Minibinder design against a Hyphomicrobiales universal stress protein

Target sequence: MYKHILLPTDGSDLSKAAVKHGIELAKTIGARVTALVVSTPLNSLVVDPSVVSSALDQYKALVAEQTAKYLDNVRNNALKAGVECSALCIEHDKPYEAIVDTAKKQGCDLVVMASHGLRGVSAILGSETLKVLTHTSVPILVYR

Starting binder sequence (76 residues): SKDEQIRALEIYIDVLNFFLKLLKKGDREALAIKMIVKNVGMPPFELSPDDPDAEEKIRKKKKKAKERIEKIRKQN

The site centres on the target's last strand, Ile140 to Tyr143, flanked by Pro139 and Arg144. Beside it lie the target's Leu110, the charged Lys3 and Asp109, and a helix face that includes His21, Glu24, Leu25, Thr28 and Ile29. The starting binder pairs its first strand with the target strand and lays its first helix over the neighbouring surface.

All structures and changes in binding described here are computed predictions, not laboratory measurements. Each variant is made from and compared with the working design, the best so far, which is initially the starting binder. Substitutions are always in the binder.

1. Glu46Asp shortens an acidic side chain on the binder's second strand that forms a salt bridge with target Arg144. The variant ranks far worse. Asp46 keeps no steady contact with the target, and the first strand's pairing shifts, with binder Ile36 gaining a backbone hydrogen bond to target Ile140. The charge is conserved, so the likely problem is reach: aspartate is one methylene shorter.

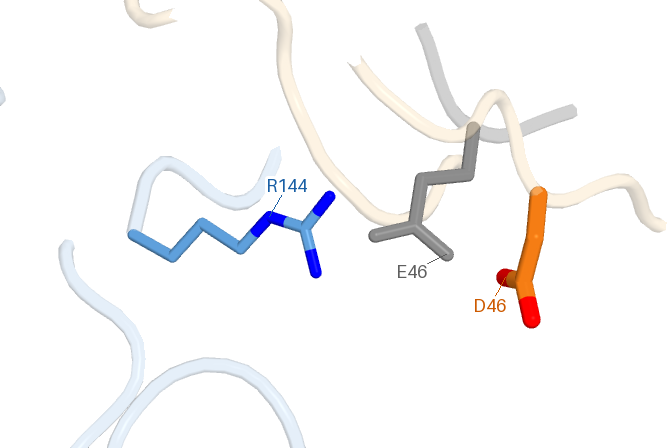
Glu46Asp beside target Arg144, with the old side chain in gray, the new one in orange and target residues in blue. Throughout, dashed lines are the polar contacts of just the one model drawn; the text follows the consensus of the predictions, so the two can differ.

2. Ile36Leu changes a first-strand residue that hydrogen-bonds through its backbone to target Val142 and rests against target Arg144. Predicted binding is sharply reduced, and the binder cannot be placed reliably. Isoleucine branches at its beta carbon and favors strands more than leucine does, so the substitution may loosen the pairing strand.

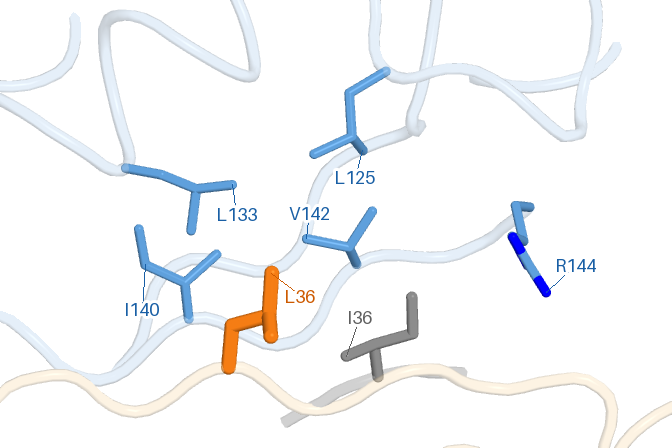
Ile36Leu overlaid on the earlier pose, near target Ile140, Val142 and Arg144.

3. Glu29Gln+Met35Asp alters a loop residue that forms a salt bridge with target Lys20 and a first-strand residue that lies against target Tyr143. The pair ranks far lower, with no dependable binding geometry. Aspartate is a poor strand former and would bring charge to a largely nonpolar contact, but its effect cannot be separated from that of neutralizing Glu29.

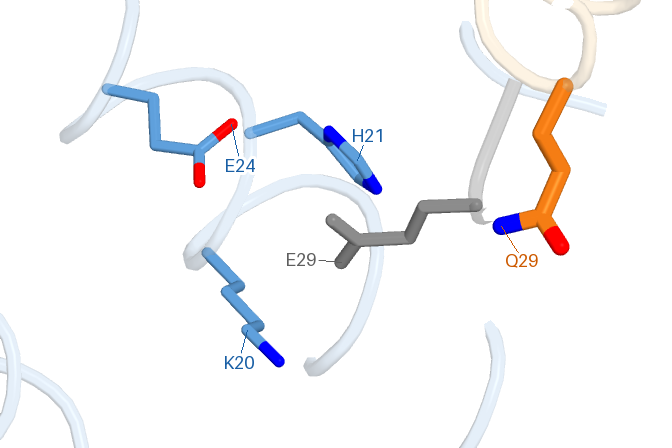
Glu29Gln overlaid on the earlier pose, near target Lys20, His21 and Glu24.

4. Ala32Leu enlarges a loop residue just before the first strand, where alanine only grazes target Tyr143 and Arg144. It is expected to reduce affinity greatly. The binder's position becomes uncertain, possibly because leucine is too bulky for the place where the loop meets the target.

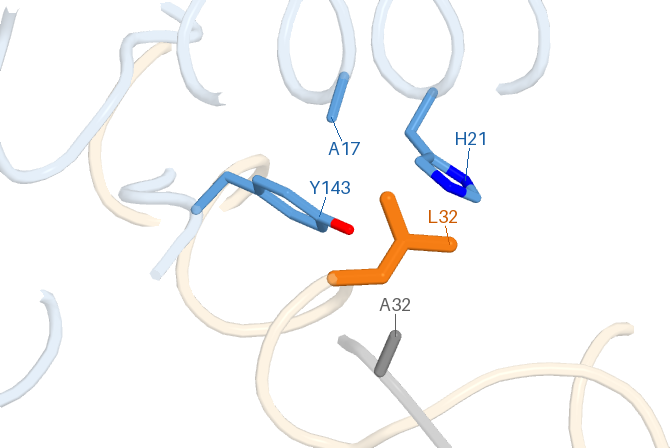
Ala32Leu overlaid on the earlier pose, near target Ala17, His21 and Tyr143.

5. Phe19Glu+Ile36Leu replaces a helix residue that covers target Leu141, along with the strand residue that meets target Val142 and Arg144. This variant ranks far worse and yields no trustworthy complex. A carboxylate probably suits Leu141 poorly, but Ile36Leu causes a large drop alone, so the cost of Phe19Glu is unknown.

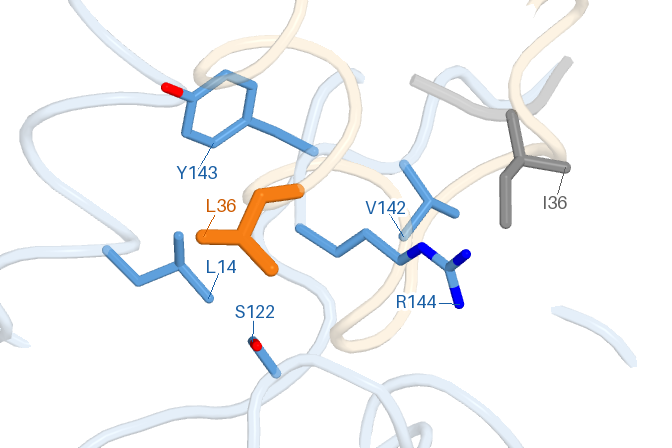
Ile36Leu overlaid on the earlier pose, near target Val142, Tyr143 and Arg144.

6. Val37Tyr puts a large aromatic ring just past the first strand, where valine lightly brushes target Ile140 and Leu141. The substitution is predicted to impair binding severely. No clear placement emerges; the ring may crowd the target strand and keep the two backbones apart.

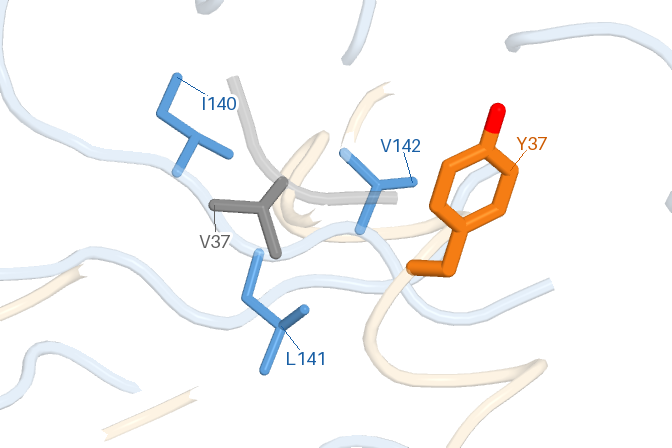
Val37Tyr overlaid on the earlier pose, near target Ile140, Leu141 and Val142.

7. Arg7Val replaces a helix residue that touches target Met1, hydrogen-bonds to the backbone of target Tyr2 and forms a salt bridge with target Asp109. It ranks far lower, leaving the binding mode unresolved. Valine's side chain can make neither polar interaction and is less suited to a helix, and either factor could contribute.

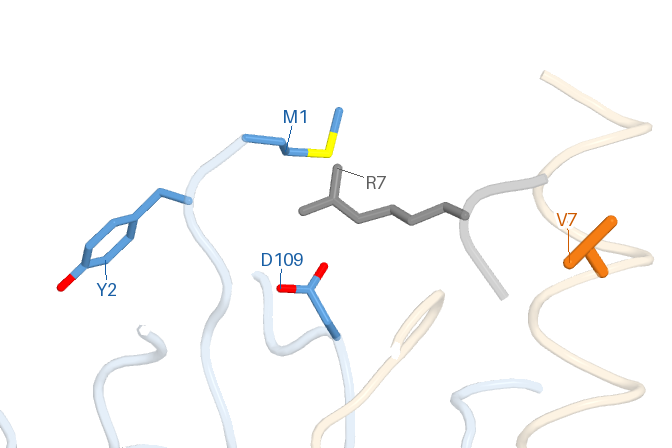
Arg7Val overlaid on the earlier pose, near target Met1, Tyr2 and Asp109.

8. Phe18Trp+Ile36Leu enlarges the helix residue that sits on target Glu24, Leu25 and Thr28, and changes the strand contact with target Val142 and Arg144. Predicted binding is greatly reduced. The modelled complex is too uncertain for its contacts to be read, and since Ile36Leu could explain the whole loss, it says little about tryptophan.

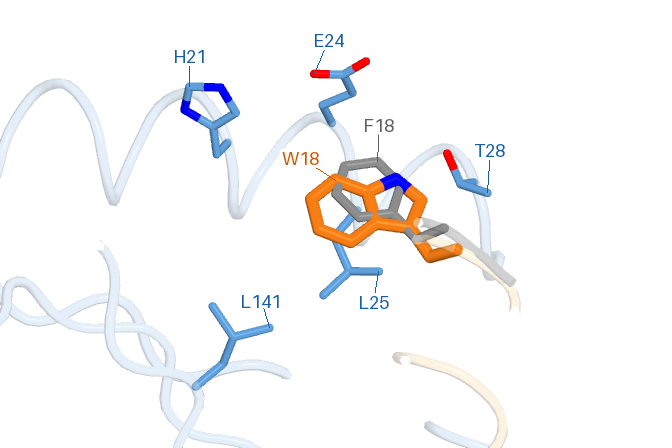
Phe18Trp with target His21, Glu24, Leu25, Thr28 and Leu141.

9. Phe18Trp+Val40Gln combines the same ring enlargement over target Glu24, Leu25 and Thr28 with a polar replacement for the loop valine on target Pro139. The variant ranks worse. Trp18 keeps target Leu25 and Thr28 but trades Glu24 for His21, while Gln40 moves to target Ser137. Binder Asn39 loses its hydrogen bonds to the backbone of target Thr136 and Val138, although binder Ala8 and Lys38 gain contacts. The disturbed loop may be responsible, but neither substitution is tested alone.

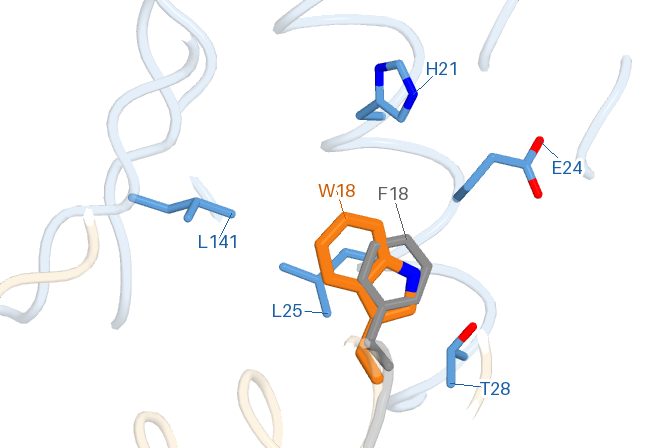
Phe18Trp beside target His21, Glu24, Leu25, Thr28 and Leu141.

10. Val15Arg introduces a long, charged side chain at a helix position that contacts target Leu141. A large loss of affinity is expected, and the binder finds no well-defined position. Arginine probably fits badly in this nonpolar part of the interface, where its charge would be hard to solvate.

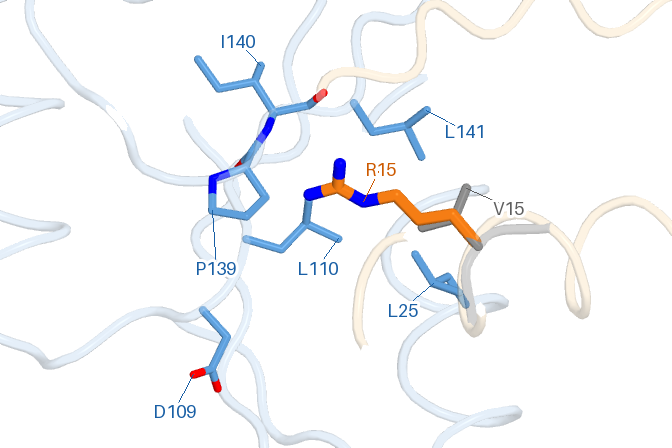
Val15Arg overlaid on the earlier pose, near target Leu25, Leu110 and Leu141.

11. Phe18Leu exchanges the ring on target Glu24, Leu25 and Thr28 for a smaller aliphatic group. This ranks far worse, with no reliable arrangement of the two chains. Hydrophobicity alone appears insufficient here, and the broad, flat phenyl ring may cover the target helix in a way that leucine cannot.

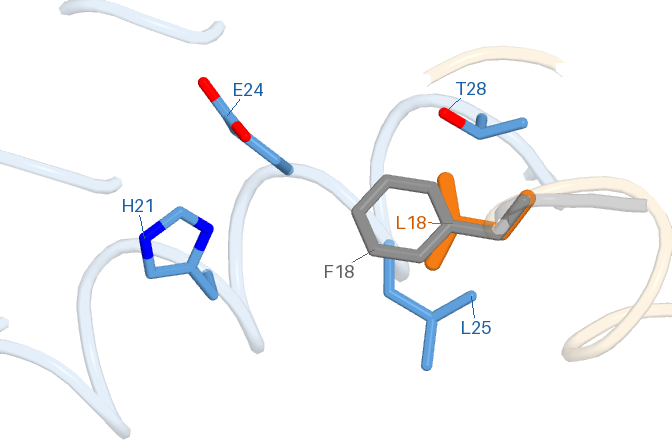
Phe18Leu overlaid on the earlier pose, near target Glu24, Leu25 and Thr28.

12. Glu29Asn+Val40Met changes two loop residues, one paired with target Lys20 and the other resting on target Pro139. Together they are predicted to impair binding strongly. The binder's placement is doubtful, so contacts cannot show whether the lost charge or the longer side chain matters more.

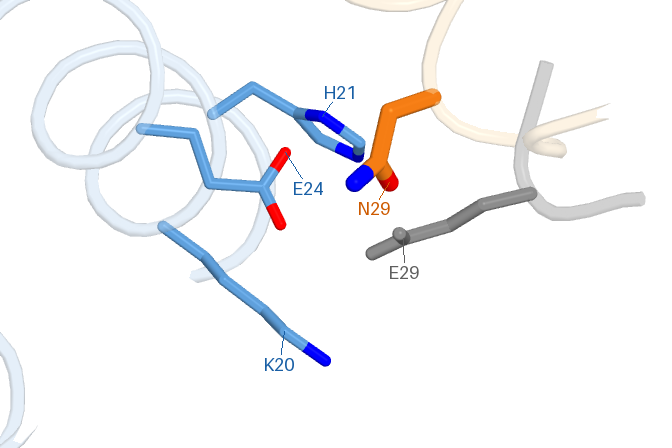
Glu29Asn overlaid on the earlier pose, near target Lys20, His21 and Glu24.

13. Ala32Val+Ile36His alters the loop residue that skims target Tyr143 and Arg144 and the strand residue that meets target Val142 and Arg144. The variant ranks lower. Its strand pairing slides by two residues: Val32 now makes a backbone hydrogen bond with target Arg144, while His36 makes one with target Ile140 and touches target Leu133. The salt bridge from binder Glu29 to target Lys20 disappears. Histidine may be too polar a partner for Leu133, though the two substitutions are not separated.

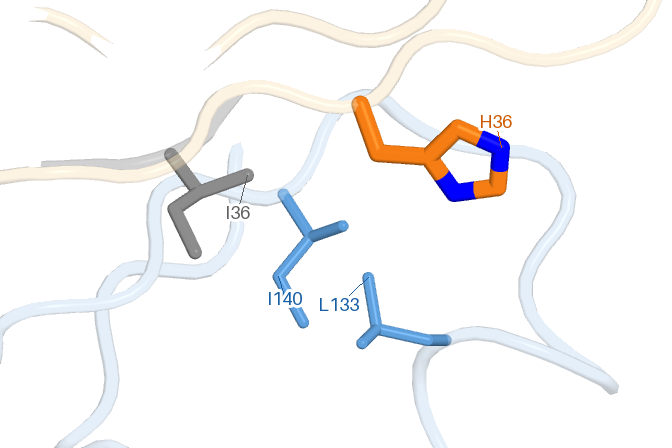
Ile36His with target Leu133 and Ile140, the old binder overlaid on the new pose.

14. Val15Leu+Val37Ala enlarges the helix residue on target Leu141 and trims the loop residue at the fringe of target Ile140 and Leu141. Predicted binding is much reduced, so the starting binder remains the working design. The variant adopts a different pose, with Leu15 against target Leu56 and Tyr59 and Ala37 just reaching target Leu45. This suggests that the original fit depends on the size or shape of at least one valine.

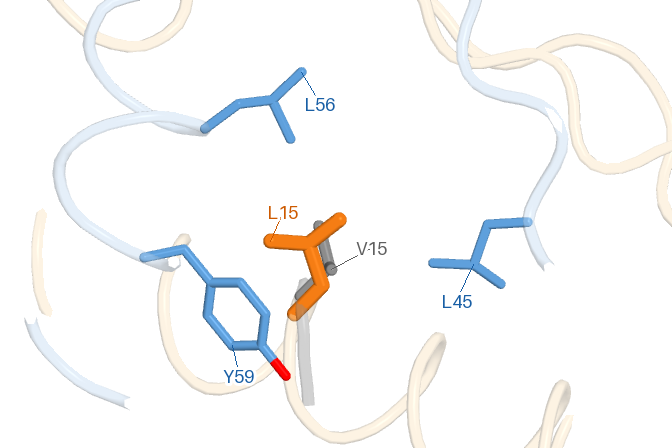
Val15Leu with target Leu45, Leu56 and Tyr59, the old binder overlaid on the new pose.

15. Arg7His+Met35Leu replaces the helix residue that engages target Met1, Tyr2 and Asp109, and the strand residue on target Tyr143. The variant ranks better and becomes the working design. His7 lies against target Asp109 and hydrogen-bonds to it, while Leu35 contacts target Leu141. The strand takes the shifted pairing, with binder Lys34 opposite target Val142 and binder Ile36 opposite target Ile140. Binder Val15 gains target Leu25 and binder Val37 gains target Pro139. Lys34 is no longer close to the like charge of target Arg144, while the links to target Lys20 from Glu29 and to target Thr136 from Asn39 are lost. Better nonpolar packing with a retained polar partner for Asp109 plausibly explains the gain, but neither substitution can be credited alone. The shift itself seems insufficient, since variants 1 and 13 also show it.

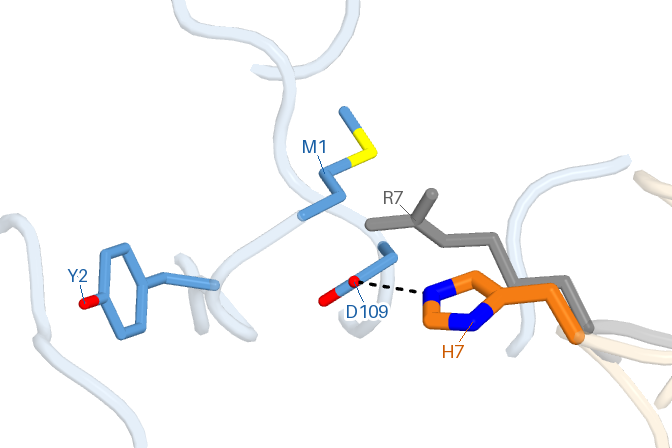
Arg7His with target Met1, Tyr2 and Asp109.

16. Lys34Ile changes a first-strand residue that, in the working design, touches target Val142 and shares a backbone hydrogen bond with it. Predicted binding is improved, and the substitution is carried forward. Ile34 keeps the hydrogen bond and leans on target Arg144. Binder Glu46 also gains packing against that arginine, while binder Val15 loses contact with target Leu141. Isoleucine probably helps by favoring the strand conformation and offering Arg144 a nonpolar neighbour in place of a positive one.

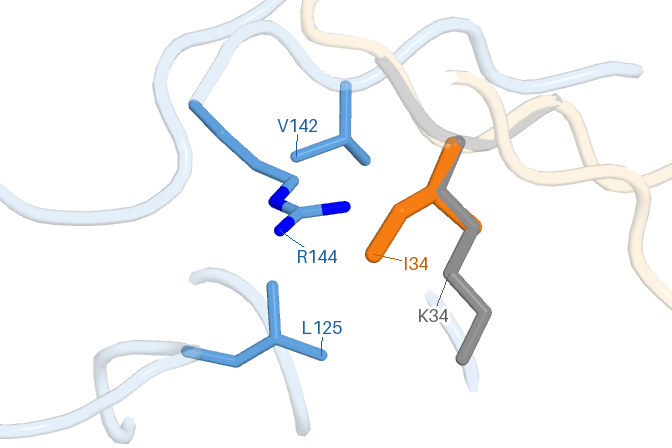
Lys34Ile with target Leu125, Val142 and Arg144.

17. Ile11Val removes one carbon from a helix residue that contacts target Lys3, Asp109, Leu110 and Pro139. Predicted binding is essentially unchanged, and the working design keeps Ile11. Val11 loses Lys3 but retains the other partners, which suggests that the extra reach contributes little.

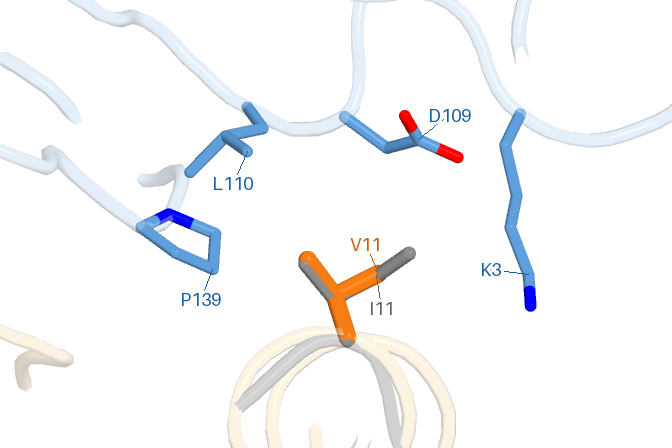
Ile11Val with target Lys3, Asp109, Leu110 and Pro139.

The best design overall carries Arg7His+Lys34Ile+Met35Leu. It ranks far higher than the starting binder, and its interface is predicted with confidence.

Final binder sequence: SKDEQIHALEIYIDVLNFFLKLLKKGDREALAIILIVKNVGMPPFELSPDDPDAEEKIRKKKKKAKERIEKIRKQN

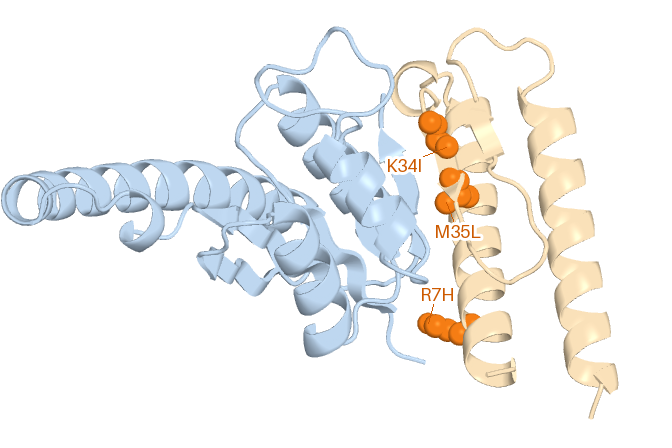
The whole final complex, with the target in pale blue, the binder in pale orange and side chains that differ from the start as orange spheres.

Against this target, the predictions favor a binder that pairs a nonpolar strand with the target's last strand. Binder Ala32, Ile34 and Ile36 make backbone hydrogen bonds to target Arg144, Val142 and Ile140, respectively, while binder Ile33 and Leu35 cover target Leu141. Isoleucine is preferred to lysine at position 34 and, in the starting binder, to leucine at 36. At position 46, glutamate reaches target Arg144 where aspartate does not.

On the binder helix, the predictions favor a hydrogen-bonding partner for target Asp109 at position 7, either isoleucine or valine at 11, a compact nonpolar residue at 15, and phenylalanine at 18 against the target helix. The best design also retains the salt bridge from binder Asp14 to target Lys3 and the contact of binder Phe19 with target Leu141, although neither is tested in isolation.

The predictions disfavor bulky residues at binder positions 32 and 37, even though the original side chains make little contact at first, along with valine at 7, arginine at 15 and leucine at 18. Acidic residues at 19 and 35 and replacements for Val40 are also suspect, but appear only in paired substitutions. All of these cautions come from variants of the starting binder and may differ once the strand pairing has shifted.